Tuning a nanobody against the UPF0235 protein DvMF_0151

The target is DvMF_0151, from Nitratidesulfovibrio: MGLPDSARPEWAAPAGEGQWAVLVRAVPGARKSACEGTADGRLKVRLAAPAVDNKANKALEEFVASALGMRRNRVRLVSGHTSRLKKLIVESDVEPSWGLLGTCGK

The starting nanobody is: EVQLLESGGGEVQPGGSLRLSCAASGFTLSSSSMSWYRQAPGKQREWVSVIFRSGFTSYAESVKGRFTISRDNAKNTLYLQMSSLRAEDTAVYYCAKEKRRPGYYWGRIKYYWGQGTLVTVKP

The predicted pose of the binder on its target:
Amino acid sequence: MGLPDSARPEWAAPAGEGQWAVLVRAVPGARKSACEGTADGRLKVRLAAPAVDNKANKALEEFVASALGMRRNRVRLVSGHTSRLKKLIVESDVEPSWGLLGTCGK
Amino acid sequence: EVQLLESGGGEVQPGGSLRLSCAASGFTLSSSSMSWYRQAPGKQREWVSVIFRSGFTSYAESVKGRFTISRDNAKNTLYLQMSSLRAEDTAVYYCAKEKRRPGYYWGRIKYYWGQGTLVTVKP
Repeated sequence: MGLPDSARPEWAAPAGEGQWAVLVRAVPGARKSACEGTADGRLKVRLAAPAVDNKANKALEEFVASALGMRRNRVRLVSGHTSRLKKLIVESDVEPSWGLLGTCGK
Repeated sequence: EVQLLESGGGEVQPGGSLRLSCAASGFTLSSSSMSWYRQAPGKQREWVSVIFRSGFTSYAESVKGRFTISRDNAKNTLYLQMSSLRAEDTAVYYCAKEKRRPGYYWGRIKYYWGQGTLVTVKP
């Protein structure tokens, strides 16, 4: 069977030794956290957290880490702390299973 | 066959600028994330910058604000614009494209590398 190229999603890329950058569009204030696919080159993530006092930021880190089967400290927000357009670093010696972010919260 | 050819290196004074080019063949540049790496003498190759398939970019902290990665899809060419160069930027610079791994993907990424272009920032 000819599988498509296992190319990384357009919102993920390597960013150094054991580090992976993930581009996110965050939508806080949802009833339930979920990934909603790709929007404008970013992973769209709805968050069950208010957009105040870093709560949405911490919820995003935790939600993505949980979805990838990783400890929370492996995912950190590095840019976009006050923006819906965010960049995460995922720390892993093995490339993450990005497909898990296609279905997270569903 | 995937081929990557870097050019544009040279000697420059501190604070100077250079633009590196990476001519790509054997694939469409925008179909892959593309990276720049560098290797100073006696050191391990280190990541410098990436351009995502989406066109967004990311940089190592040591170069953020001074280097800009870009691509020209019509010319199938990747660029690294370097400014405010410092002695610590002296290195051979490589562009890199990830290899496709048939079947299941695990482990460290394998890359196609160019032969590199030397950037020397004078003391």

The site combines strands and loops. The nanobody's second binding loop, CDR2, covers a nonpolar patch around target A13, A21 and L23, while CDR3 reaches target R8, P14, W20 and E95. Numbering runs sequentially along each chain, and residues belong to the nanobody unless marked as the target's.

Structures and outcomes alike come from a prediction model's assessment of the interface, with nothing measured. Each mutant is built from and compared with the working design, the best one so far.

1. What does Y111->L do in CDR3? Predicted affinity drops sharply. Y111 only grazes target P14, yet with leucine the model cannot place the nanobody reliably. So faint a contact does not explain the loss, though the ring may help support the loop.

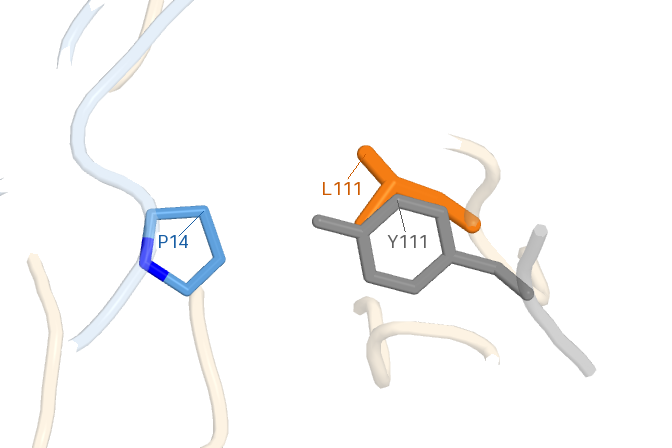
Y111->L beside target P14, with the old side chain in gray, the new one in orange and the target in blue. The close-ups each come from a single predicted structure, whose polar contacts are dashed; the text follows the consensus of the predictions, so the two can differ.

2. How does I109->W, also in CDR3, fare? It underperforms in silico. I109 rests against target P14 and W20, and the mutant has no dependable pose. Tryptophan is also hydrophobic, but its broad rings may be too large here.

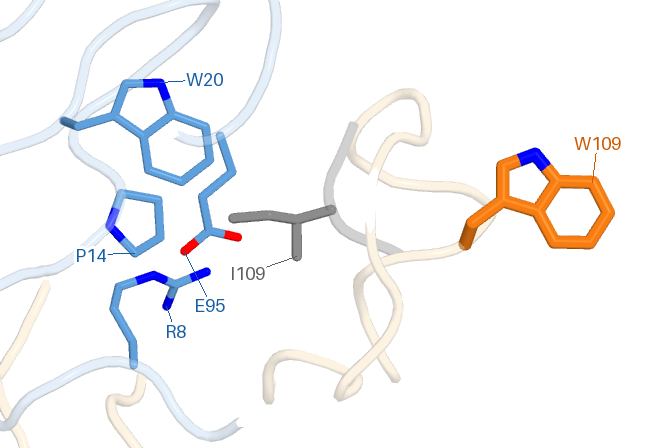
I109->W laid onto the earlier design's pose, with target R8, P14, W20 and E95.

3. What about S54->Y in CDR2? The modelled interaction gets much weaker. S54 lies against target E10 and G41 and hydrogen-bonds to the E10 backbone. Tyrosine, which leaves the pose uncertain, carries its hydroxyl much farther out and probably cannot reproduce that close fit.

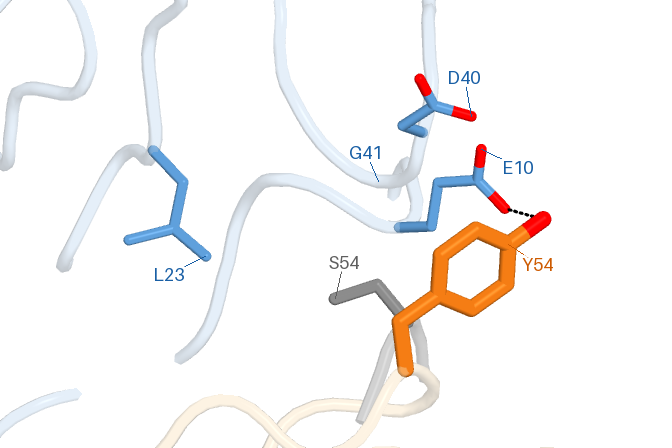
S54->Y with target E10, L23, D40 and G41.

4. What happens with the CDR2 pair S54->E + F56->N? Predicted binding is greatly reduced, and no clear pose emerges. Glutamate would bring negative charge toward target E10, while asparagine removes the ring that covers target L23 and G41. Either could be responsible.

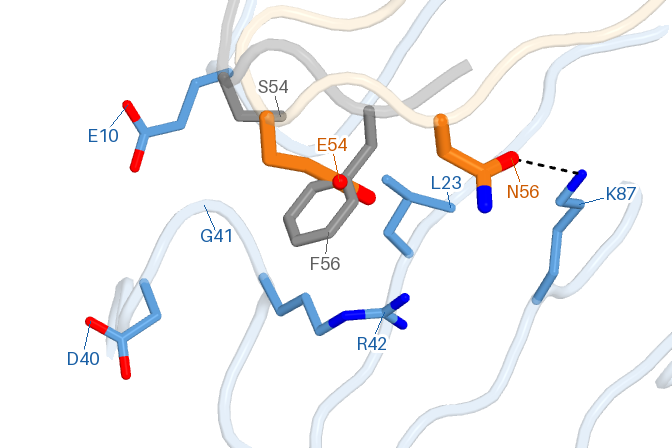
S54->E + F56->N near target E10, L23, D40, G41 and R42.

5. How does F52->I + R100->N, spanning CDR2 and CDR3, compare? It is predicted to impair binding severely. F52 nestles among target W11, A12, A13, A21 and L23, whereas R100 merely brushes target D5 and S6. Losing the ring seems the likelier cause, but the mutations come together and the new pose is unreliable.

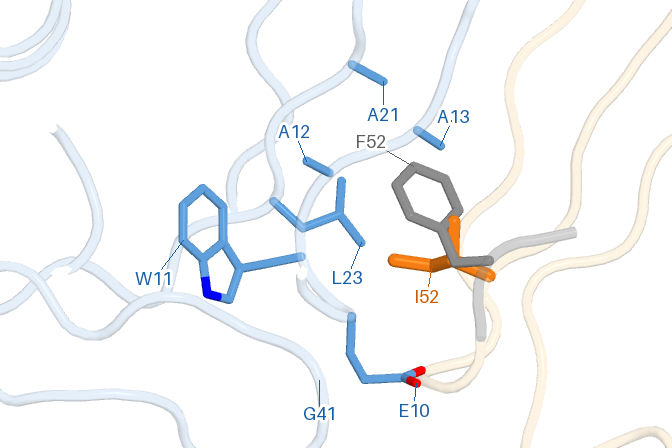
F52->I among target W11, A12, A13, A21 and L23.

6. And S54->F + I109->Y? Predicted affinity decreases steeply, with no settled placement. Both mutations add a ring, one where serine meets target E10 and the other where isoleucine meets target P14 and W20. Crowding is plausible at either spot.

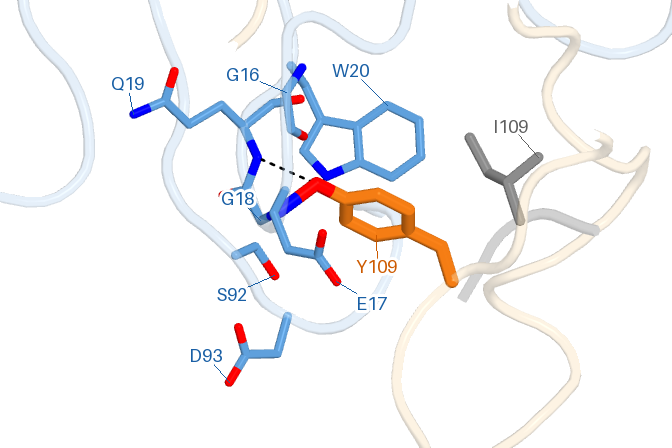
I109->Y with target G16, E17, W20 and D93.

7. What does F52->N do alone? Predicted binding is reduced. The model cannot say where asparagine sits, but a small polar amide is probably a poor substitute for a phenyl ring on the nonpolar patch around target A13 and L23.

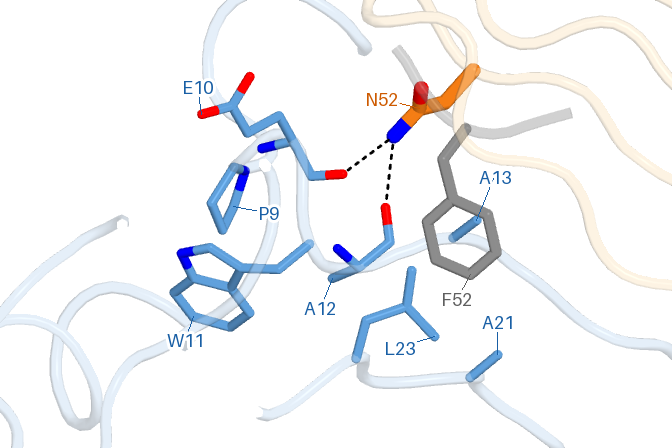
F52->N with target W11, A12, A13, A21 and L23.

8. Back in CDR3, what comes of Y111->N? This mutant underperforms badly in silico and lacks a trustworthy pose. Nonpolar and polar replacements have now both fallen short, suggesting that tyrosine does more than its light touch on target P14 reveals.

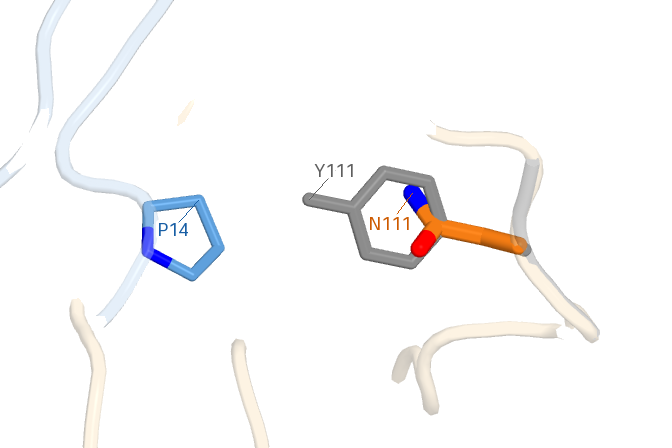
Y111->N next to target P14.

9. How does CDR2 respond to R53->T? The modelled interaction weakens. R53 hydrogen-bonds to the backbone of target R8 and lies along target E10. The new contacts are uncertain, but threonine likely lacks the reach for that bond.

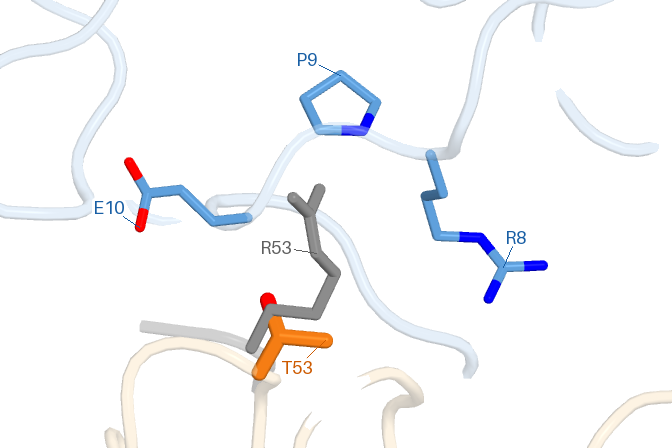
R53->T with target R8, P9 and E10.

10. What about R53->Y? Predicted affinity falls a long way, and the pose is again unresolved. Tyrosine offers bulk but lacks arginine's flexibility and positive charge, which may suit the target's R8 backbone and acidic E10. The starting sequence remains the working design.

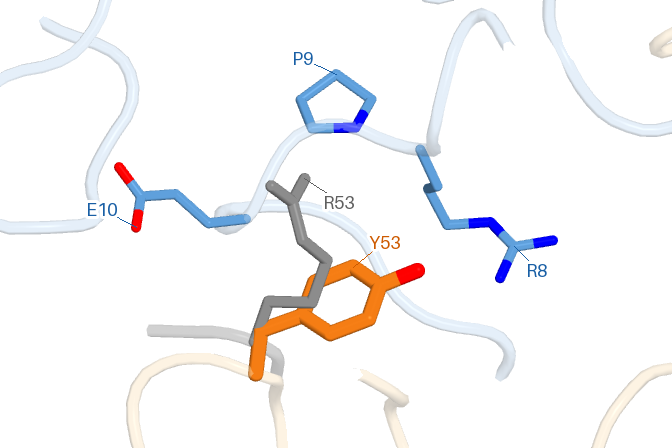
R53->Y beside target R8, P9 and E10.

11. What does W106->T + I109->V do in CDR3? Predicted binding is improved, and this becomes the working design. V109 keeps isoleucine's contacts with target P14 and W20, while position 106 trades a glancing contact with target S97 for one with target V94. Elsewhere, framework K64 no longer sits close to the like charge of target K87. A less bulky loop may settle more comfortably, though neither mutation can take sole credit.

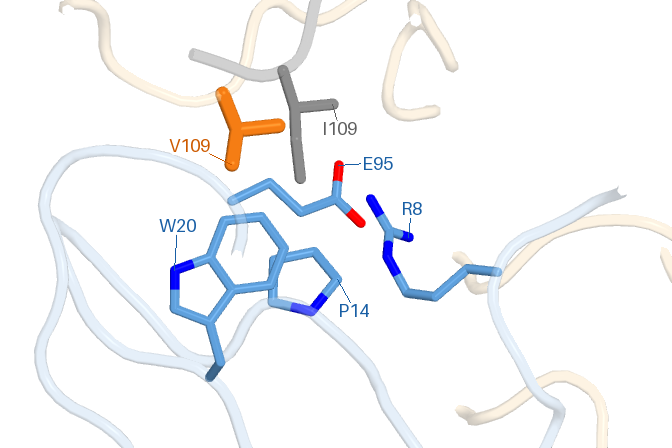
I109->V with target R8, P14, W20 and E95.

12. How does F52->I + S54->R fare in CDR2? The modelled interaction becomes far weaker, with no convincing pose. Isoleucine again removes the ring from the target's nonpolar patch. Arginine might have paired with target E10, which S54 touches, but it is also much larger, and its own effect cannot be separated.

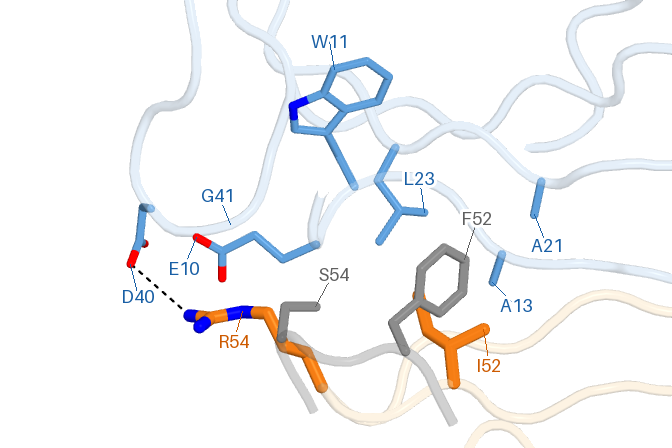
F52->I + S54->R with target E10, W11, A13, L23 and D40.

13. What follows from R53->M? It is predicted to impair binding greatly, and the placement becomes doubtful. Methionine is long and flexible but cannot donate arginine's hydrogen bond to the target R8 backbone. Together with threonine and tyrosine, it points to a need for arginine's charged tip.

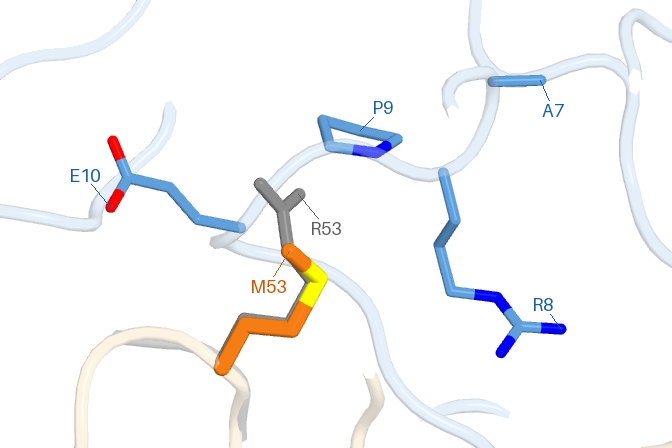
R53->M with target A7, R8, P9 and E10.

14. What is the effect of E98->Y in CDR3? Predicted affinity plunges. E98 forms a salt bridge with target R8, which neutral tyrosine cannot do. The mutant has no reliable pose, consistent with that charge pair helping to anchor the loop.

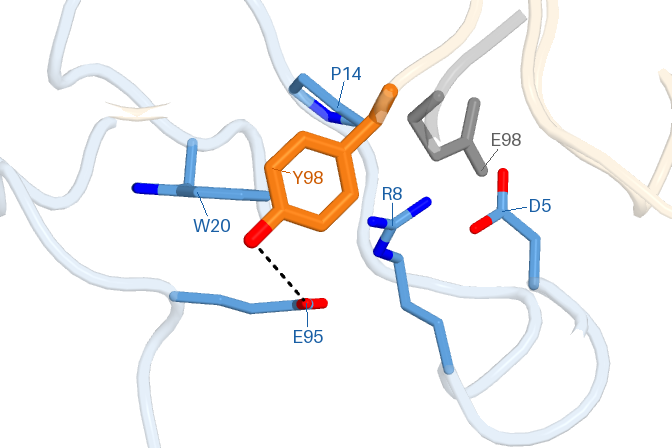
E98->Y with target D5, R8, P14, W20 and E95.

15. How does S58->N, at the end of CDR2, turn out? It underperforms heavily in silico. S58 sits against target K87 in the working design, and asparagine leaves the arrangement unclear. The contacts give no clear reason why so modest a change costs so much.

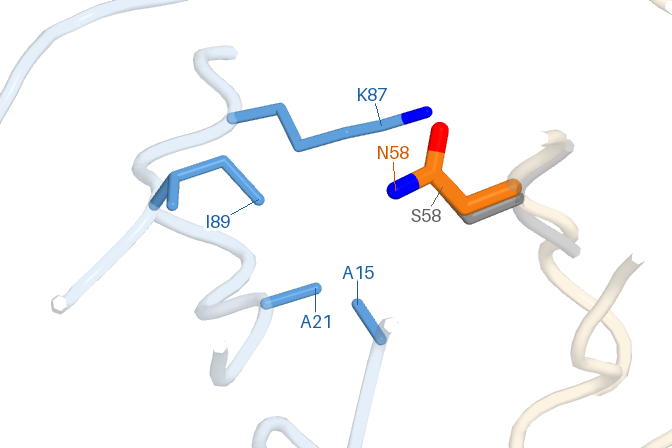
S58->N with target A15, A21, K87 and I89.

16. What does S31->L do in CDR1? Predicted affinity increases, and the mutation is carried forward. S31 has no consistent partner, but L31 lies against target G2 and L3 and forms a backbone-to-backbone hydrogen bond with target D5. That aspartate also gains a contact with S32 and a salt bridge with K97, while Y104 meets target A7. Leucine's nonpolar surface may help gather the target's N-terminal segment onto the nanobody.

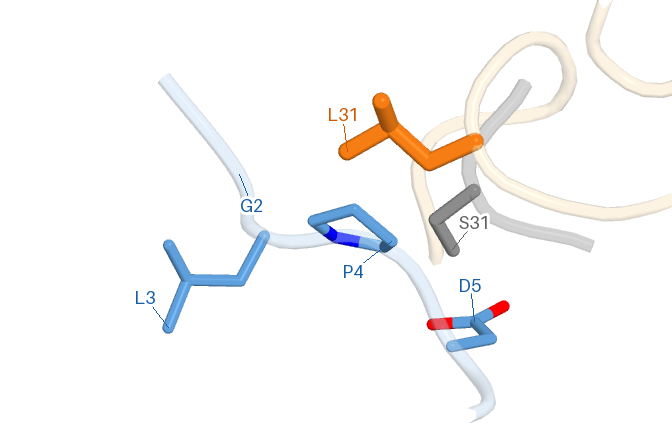
S31->L with target G2, L3, P4 and D5.

17. What about Y104->T + V109->N in CDR3? Predicted binding is sharply reduced. Y104 touches target A7, E95, S97 and W98 and hydrogen-bonds to the target G99 backbone, while V109 covers target P14 and W20. Neither polar replacement keeps a steady contact. The pose shifts, T57 loses a backbone hydrogen bond to target K87, and K64 approaches that like charge again. Lost packing at either position could be the cause.

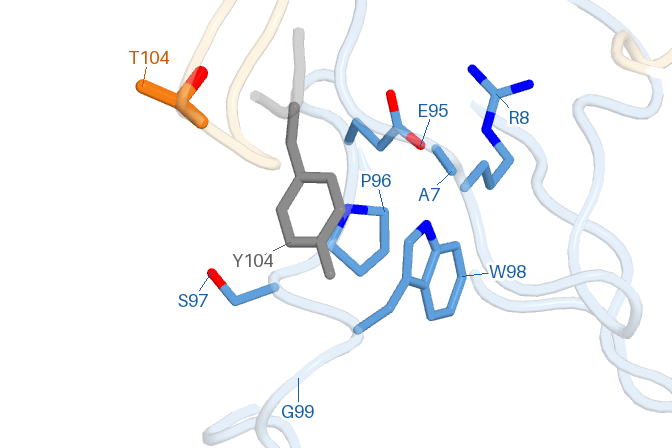
Y104->T with target A7, E95, S97, W98 and G99.

18. How does S58->F compare in CDR2? It outperforms the working design in silico and is kept. Where serine touches only target K87, phenylalanine spreads across target A21, V22, L23, K87 and I89. K64 gains a hydrogen bond to the target V78 backbone, and Y104 adds target P96. Burying more nonpolar surface appears to outweigh the contacts lost by L31, S32 and V50, with target L3, D5 and A13 respectively.

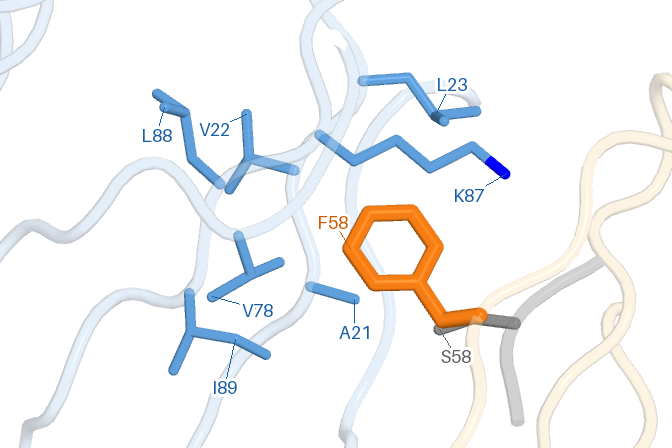
S58->F with target A21, V22, L23, K87 and I89.

The best design carries S31->L + S58->F + W106->T + I109->V, and it far outperforms the start in silico, with a confidently modelled interface: EVQLLESGGGEVQPGGSLRLSCAASGFTLSLSSMSWYRQAPGKQREWVSVIFRSGFTFYAESVKGRFTISRDNAKNTLYLQMSSLRAEDTAVYYCAKEKRRPGYYTGRVKYYWGQGTLVTVKP

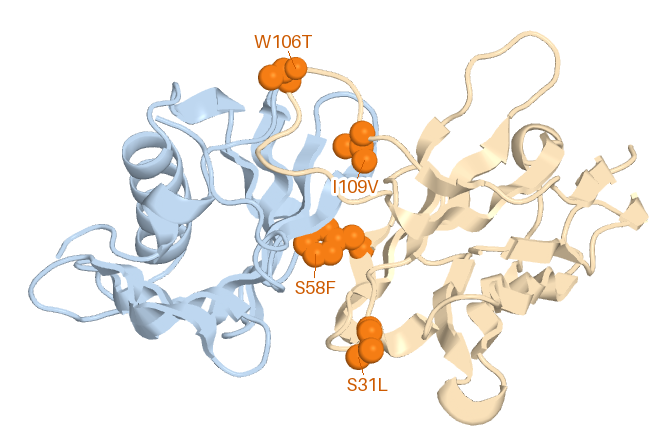
The final complex, with the target in pale blue, the nanobody in pale orange and the side chains that differ from the start as orange spheres.

The predictions favor aromatic rings over the target's nonpolar strands, with F52, F56 and F58 gathered around target L23. In CDR3 they favor acidic E98 opposite target R8, a compact hydrophobic residue at 109 against target P14 and W20, and Y104 and Y105 along the loop around target E95. Leucine is preferred to serine at 31, although its contacts vary between models.

The predictions also favor keeping arginine at 53, a small serine at 54 and tyrosine at 111, despite how little Y111 touches. The changes they argue against are removing the ring at 52 or the charge at 98, putting asparagine at 58, and adding bulky rings at 54 or 109.